# Side-chain swaps in a minibinder against a TonB-dependent receptor-like protein

The target was a TonB-dependent receptor-like beta-barrel domain-containing protein from an Acidobacteriota bacterium.

Target sequence: MNSSFTYNHTRFFYPTIADFANGVNGINANTGDPTNYDLQNGRDSSGTSGINGPRWVAKLSGMYALPGGMSAAAFFNAREGVQFNRTIQSPNRTGSLGTINVNIEPQGATHYESYRQVDAHWDKTFRYNARRFSFNIDAFNLLNAAPVLARITRQDASNANFATTILAPRVLRFGLKVNF

Starting minibinder sequence: HHPDMEVEIPLYIIEHKDENGEVTREDLFYFHIVYKPKNKEIAREIARLLVEFAERLGIPYVLLVERRN

This is the structural model for those sequences.
Amino acid sequence: MNSSFTYNHTRFFYPTIADFANGVNGINANTGDPTNYDLQNGRDSSGTSGINGPRWVAKLSGMYALPGGMSAAAFFNAREGVQFNRTIQSPNRTGSLGTINVNIEPQGATHYESYRQVDAHWDKTFRYNARRFSFNIDAFNLLNAAPVLARITRQDASNANFATTILAPRVLRFGLKVNF
Amino acid sequence: HHPDMEVEIPLYIIEHKDENGEVTREDLFYFHIVYKPKNKEIAREIARLLVEFAERLGIPYVLLVERRN
């Protein structure tokens, strides 16, 4: 049996307005309003600039040989939903600066739905009349959880908040294999 | 010793669930036949029967036939 639990608390710190203007730590002069305290919004990211990963992840798995030519396995994965920020797009700025997305929420104020996923496997193999028979059942996402993993976060877009990624669907696999 | 022939008949059932909780289902056969040259005609006949079975049920399929020396 294998298990793990991870708690992640990662921050970026932007010490000055000059660091903001010079693009230190993934922020550049194009991020907009210099009085916006949200310059620090990327500080709790799990290894990605400006985006916090899940604060916790739990995993548990096991594989067991069973009597009668059988085996079984199970996998459990649970995590906090990834944090995201809602934004609006600035007007086109002078020079070659273009537009930017401006955070309208504090970093970490919003996250996607937390979820849990169970995968399972069972198989049985036996021999009959010099033939080898194998049966298996596999379930991926056994609970058929369908949390949204990504959305359009720009609130002034016509498709604001539309889901772009949902957890992969439940897949059931029933197998029969014959060797002769 | 390797077997002379291997036939695998998986059925996949995929249950898509949208944001509103509505579920749609896709079924798929993934037939896999491995044969030695001496069993070529048997392998062909099994493949034909499996394809007819899937078509009668109206279930899409993928067929992979592999020769083993």
């Amino acid at each position: 049996m294998n298990s793990s639990f991870t708690y992640n608390h990662t921050r970026f710190f932007y010490p000055t307005i000059a660091d903001f203007a010079n693009g230190v730590n993934g922020i550049n002069a194009n991020t907009g309003d210099p009085t916006n305290y949200d310059l620090q919004n990327g500080r709790d990211s799990s290894g990605t600039s400006g985006i916090n990963g899940p604060r916790w992840v739990a995993k548990l798995s096991g594989m067991y040989a069973l009597p009668g030519g059988m085996s079984a396995a199970a996998f459990f994965n649970a995590r906090e939903g990834v944090q995201f920020n809602r934004t609006i797009q600035s007007p086109n700025r002078t020079g070659s600066l273009g537009t930017i997305n401006v955070n309208i929420e504090p970093q970490g104020a919003t996250h996607y739905e937390s979820y849990r996923q169970v995968d399972a496997h069972w198989d049985k193999t036996f021999r009959y009349n010099a033939r080898r028979f194998s049966f298996n059942i596999d379930a991926f996402n056994l609970l058929n959880a369908a949390p949204v993993l990504a959305r359009i976060t720009r609130q002034d877009a016509s498709n604001a908040n539309f889901a772009t990624t949902i957890l992969a669907p439940r897949v059931l696999r029933f197998g029969l294999k014959v060797n002769f | 010793h390797h077997p002379d022939m291997e036939v695998e008949i998986p059925l996949y059932i995929i249950e898509h669930k949208d944001e509103n909780g509505e579920v749609t289902r896709e079924d798929l056969f993934y037939f896999h036949i491995v044969y030695k040259p001496k069993n070529k005609e048997i392998a062909r006949e099994i493949a034909r029967l499996l394809v007819e079975f899937a078509e009668r049920l109206g279930i899409p399929y993928v067929l992979l036939v592999e020769r083993r020396n």

Nothing was measured in the laboratory; all structures and effects on binding were computed predictions.

## 1. D4I and M5F

The design carrying D4I and M5F was predicted to come out far behind the running best, which was the starting sequence. Both residues lay at the beginning of the binder's first strand and made backbone hydrogen bonds with target F180, against which M5 also packed. After the swaps, the binder could not be placed reliably on the target. A rigid phenylalanine may have fitted less well than flexible methionine, but its effect could not be separated from that of D4I. Neither swap was kept.

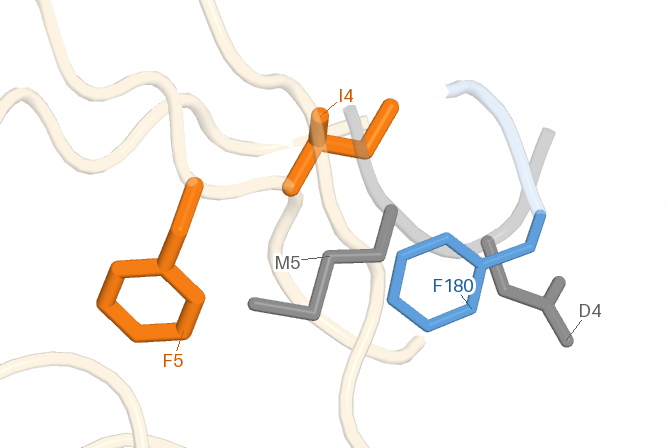
D4I and M5F laid onto the earlier pose beside target F180, with old side chains gray, new ones orange and target residues blue. Here and below, any dashes link polar atoms that lie close in one sampled model; only those that persist from model to model count as bonds in the text.

## 2. L11F and E15D

L11F and E15D were evaluated together, and the result was a tighter predicted binder than the running best. Binder position 11, in the first strand, retained its backbone hydrogen bond with target F174. Further along, D15 preserved the backbone bond and salt bridge that E15 had made with target R170, while adding packing against that arginine and a hydrogen bond from its backbone to target N144.

The shorter acid may have drawn this end of the strand closer, although binder R25 now also lay near the like charge of target R170. Neither swap could be credited alone, and both were carried forward.

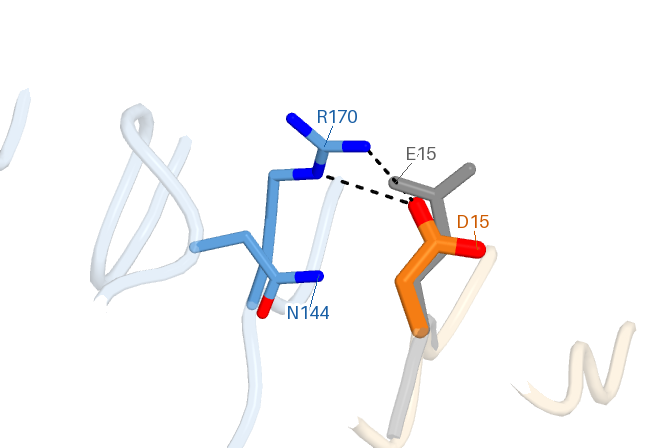
E15D with target N144 and R170.

## 3. P3Y and E55R

P3Y with E55R made predicted binding much weaker. Binder P3, in the loop leading into the first strand, had rested against target N179, whereas E55, in the binder's helix, had no lasting contact with the target. The new design had no dependable bound arrangement. Location made P3Y the likelier cause, though this pair alone could not exclude an effect of reversing the charge on the helix. Both swaps were discarded.

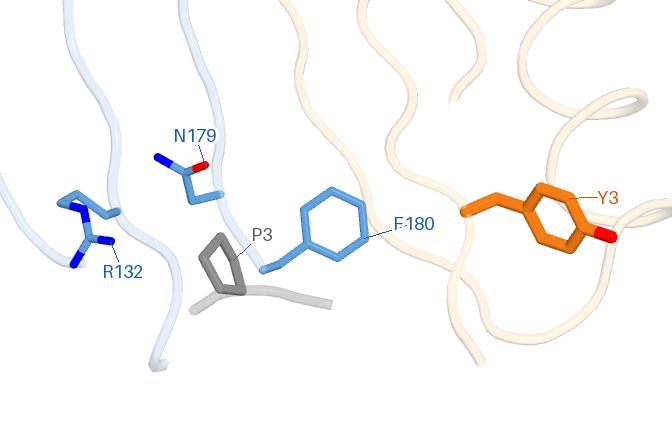
P3Y laid onto the earlier pose near target R132, N179 and F180.

## 4. P3Y

As far as predicted binding went, P3Y alone was strongly detrimental relative to the running best. Replacing the proline that lay against target N179 again left the binder's placement uncertain, so E55R was not needed for the loss. Proline restricts the backbone and may have steadied the entry into the first strand; alternatively, the site may not have accommodated a larger side chain. P3 was retained.

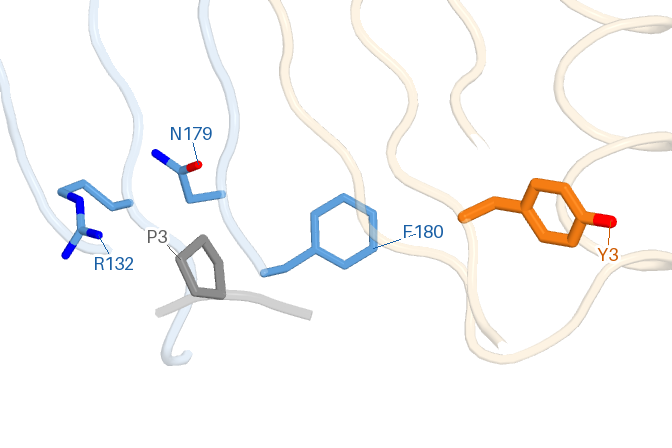
The single swap P3Y on the earlier pose, with target R132, N179 and F180.

## 5. E8T and R25A

In essence, E8T and R25A pushed predicted binding sharply downward. Binder E8 had formed a salt bridge with target R173 and packed against target K177, but the short, neutral threonine made no persistent contact. In the binder's second strand, A25 removed the like charge near target R170 and only grazed that residue and P169.

Other interactions also disappeared: the hydrogen bond from binder Y12 to target R173, and the contacts of binder D15 and K17 with target N144. Losing the salt bridge plausibly outweighed any relief of repulsion, although the swaps were not separated. Neither was adopted.

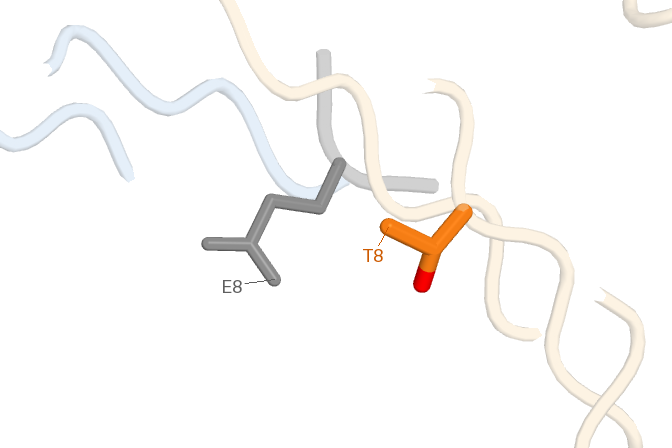
E8T with the old binder laid onto the new pose and no target residue close enough to draw.

## 6. N39V

The N39V design was predicted to come out about level with the running best. This binder loop position had no sustained target contact as either asparagine or valine. Binder V7 gained packing against target F180 elsewhere in the complex, but with no evident benefit. The swap was not carried forward.

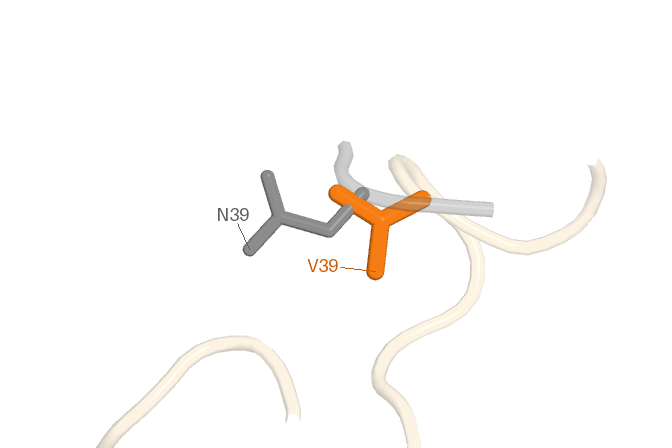
N39V, with no target residue near enough to show.

## 7. I9P and R25H

Evaluation of I9P with R25H gave a far looser predicted binder than the running best. Binder I9 had been joined to target L176 through backbone hydrogen bonding, and binder R25 had sat near target R170. No reliable pose emerged after the swaps. Proline lacks an amide hydrogen and could have disrupted strand pairing at position 9, though a contribution from the histidine remained possible. The running best was unchanged.

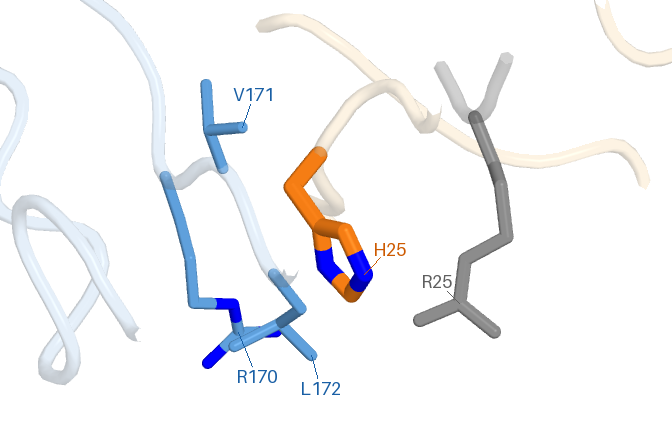
R25H laid onto the earlier pose beside target R170, V171 and L172.

## 8. P3R and V7L

P3R and V7L made modelled binding far weaker. Binder P3 had contacted target N179, and V7, in the first strand, had paired with the backbone of target V178. With both replaced, the binder's position became uncertain. The result echoed P3Y and was consistent with a need for the compact proline. However, leucine also gave up the beta-branching that suits valine to a strand, so either swap could have contributed. Both were dropped.

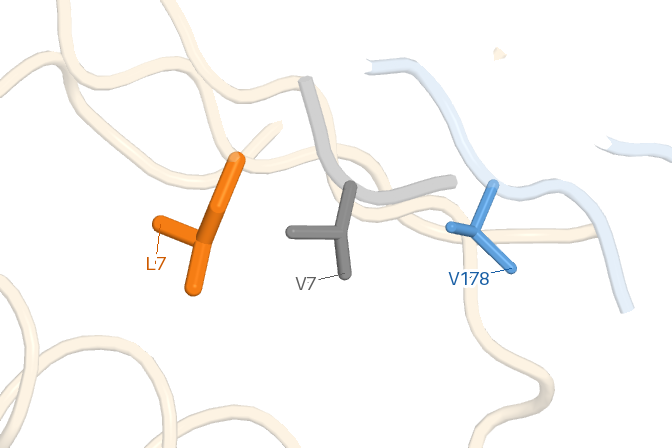
V7L laid onto the earlier pose next to target V178.

## 9. I9L

For predicted binding to the target, I9L was essentially neutral. Binder L9 made the same backbone hydrogen bond with target L176 as isoleucine had. Because that contact ran through the main chain, another hydrophobic residue of equal size could presumably support it just as well. The running best kept I9.

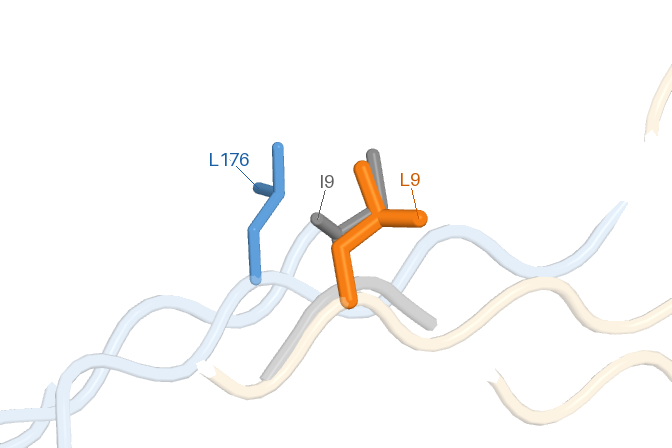
I9L beside target L176.

## 10. P10V

P10V pushed predicted binding upward from the running best. Position 10 lay midway along the binder's first strand, and both proline and valine packed against target R173, so the contacts alone did not explain the gain. Valine favors an extended backbone and restores the amide hydrogen that proline lacks, which may have made the pairing strand more regular. P10V joined L11F and E15D in the running best.

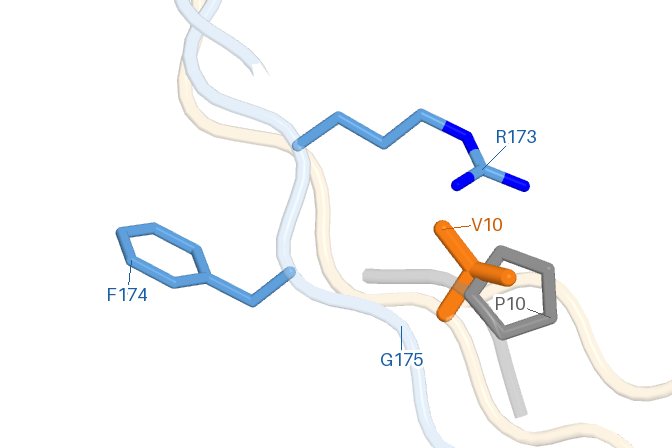
P10V with target R173, F174 and G175.

## 11. I9A and D15I

With I9A and D15I, the design was expected to fall far behind the running best. Binder I9 had paired with target L176, while D15 had engaged target N144 and R170. The altered binder could not be positioned with confidence. Isoleucine could not reproduce the aspartate's salt bridge, and alanine offered less hydrophobic bulk and a weaker preference for strands. Either change may have mattered, and neither was kept.

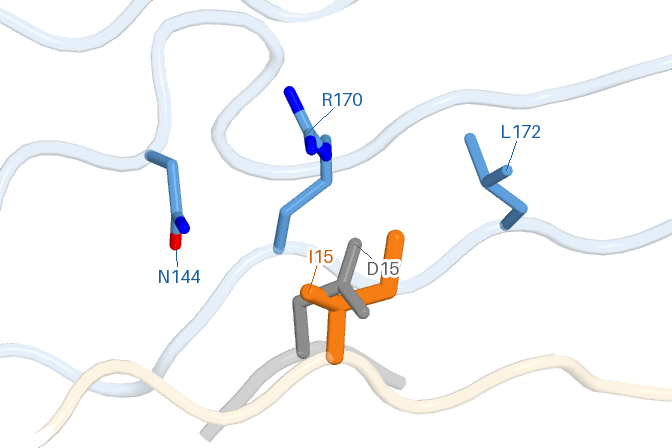
D15I with target N144, R170 and L172.

## 12. P37K

When P37K was evaluated, the resulting design was predicted to bind about as tightly as the running best. Neither proline nor lysine at this binder loop position made steady contact with the target, so the added charge apparently had no partner there. The swap was set aside.

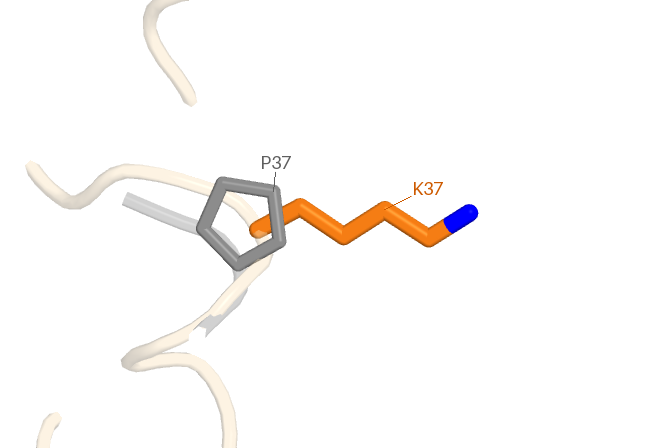
P37K, with no target residue within drawing range.

## 13. V62E

V62E made predicted binding no different to any clear degree. The position belonged to the binder's third strand and did not engage the target before or after the swap. An extra acid therefore seemed to offer little when it was not placed against one of the target's basic residues. V62 stayed.

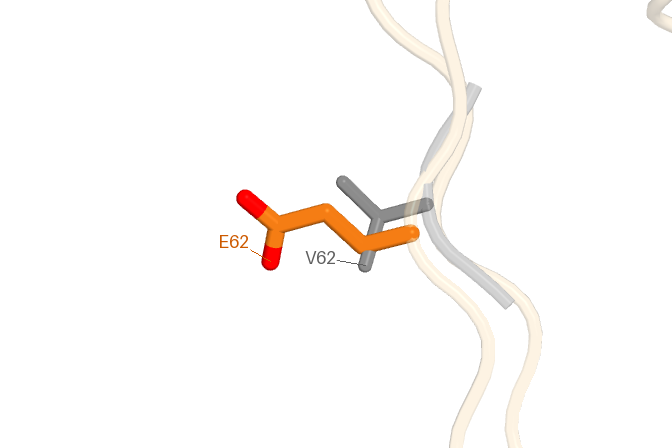
V62E, with no target residue close enough to appear.

## 14. E8L and I13T

In terms of computed binding, E8L with I13T was highly detrimental. Binder L8 still lay against target R173 but could not form the glutamate's salt bridge. Binder I13 had shared a backbone hydrogen bond with target L172, whereas T13 instead contacted target P169, and the binder adopted a different pose.

This was another large predicted loss involving removal of E8, which suggested that its charge helped to align the strand. In both cases, however, a second swap was present. The pair was rejected.

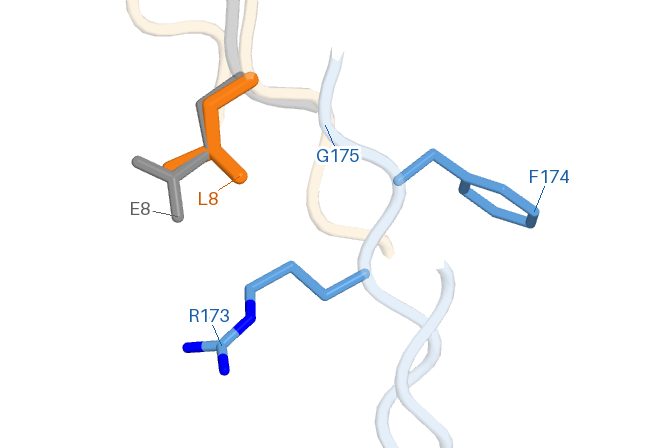
E8L with the old binder laid onto the new pose, near target R173, F174 and G175.

## 15. L49R

Overall, L49R moved predicted binding neither up nor down. The residue sat in the binder's helix, and neither leucine nor arginine held a contact with the target, which probably explained why so large a chemical change had little effect. The running best retained L49.

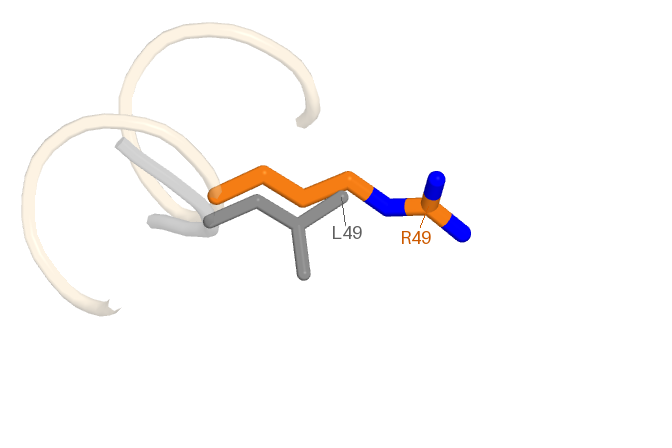
L49R, with no target residue near enough to draw.

## 16. D4G and V7I

The design with D4G and V7I was predicted to finish roughly level with the running best. Binder G4 maintained the backbone hydrogen bond with target F180, indicating that this bond did not require the aspartate side chain. Binder I7, like valine, paired with target V178 and packed against F180, as might be expected of another beta-branched hydrophobic residue. Neither swap was carried forward.

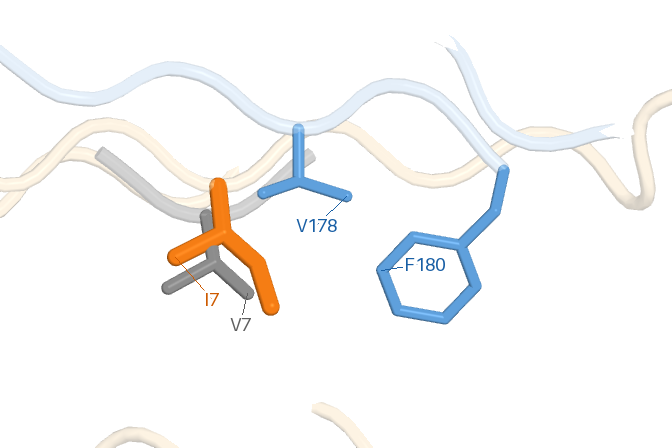
V7I with target V178 and F180.

## 17. V23I and K40E

V23I and K40E, evaluated together, gave a binder with about the same predicted affinity as the running best. Position 23, in the binder's second strand, only brushed target N144 as either valine or isoleucine. Position 40, in the binder's helix, made no lasting target contact with either charge. Both seemed too peripheral to matter, and neither swap was kept.

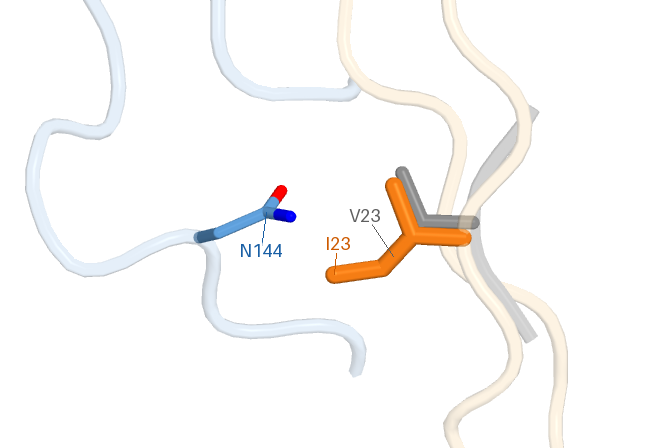
V23I near target N144.

## The best design and the target's preferences

The best design overall was design 10, which combined P10V, L11F and E15D. It was predicted to bind far better than the starting sequence, and its interface was modelled with confidence.

Final sequence: HHPDMEVEIVFYIIDHKDENGEVTREDLFYFHIVYKPKNKEIAREIARLLVEFAERLGIPYVLLVERRN

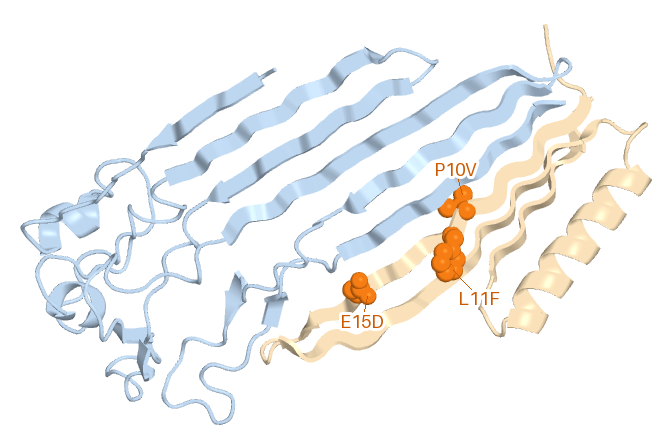
The whole final complex, with the target pale blue, the binder pale orange and the side chains from P10V, L11F and E15D as orange spheres.

The predictions favored a binder that laid a continuous strand alongside target residues R170 to F180. Binder positions 4, 5, 7, 9, 11, 13 and 15 supplied the backbone hydrogen bonds. Hydrophobic side chains suited much of this stretch: methionine at 5 and valine or isoleucine at 7 against target F180, isoleucine or leucine at 9, phenylalanine at 11 against target F174, and isoleucine at 14 against target P169 and V171. Valine was preferred to proline at 10, within the strand, whereas proline was the best residue tried at 3, just before it.

The favored polar contacts placed binder acids opposite target arginines: E8 with R173, D15 with R170 and E19 with R151. Binder Y12 also hydrogen-bonded to target R173, and binder K17 contacted target N144 and A146, although positions 12, 14, 17 and 19 were never varied.

The predictions argued most directly against tyrosine at binder position 3. Paired swaps also cautioned against removing the acids at 8 and 15, placing proline or alanine at 9, and combining D4I with M5F or P3R with V7L. Swaps confined to positions away from the interface made little predicted difference, so the gains lay in the pairing strand itself.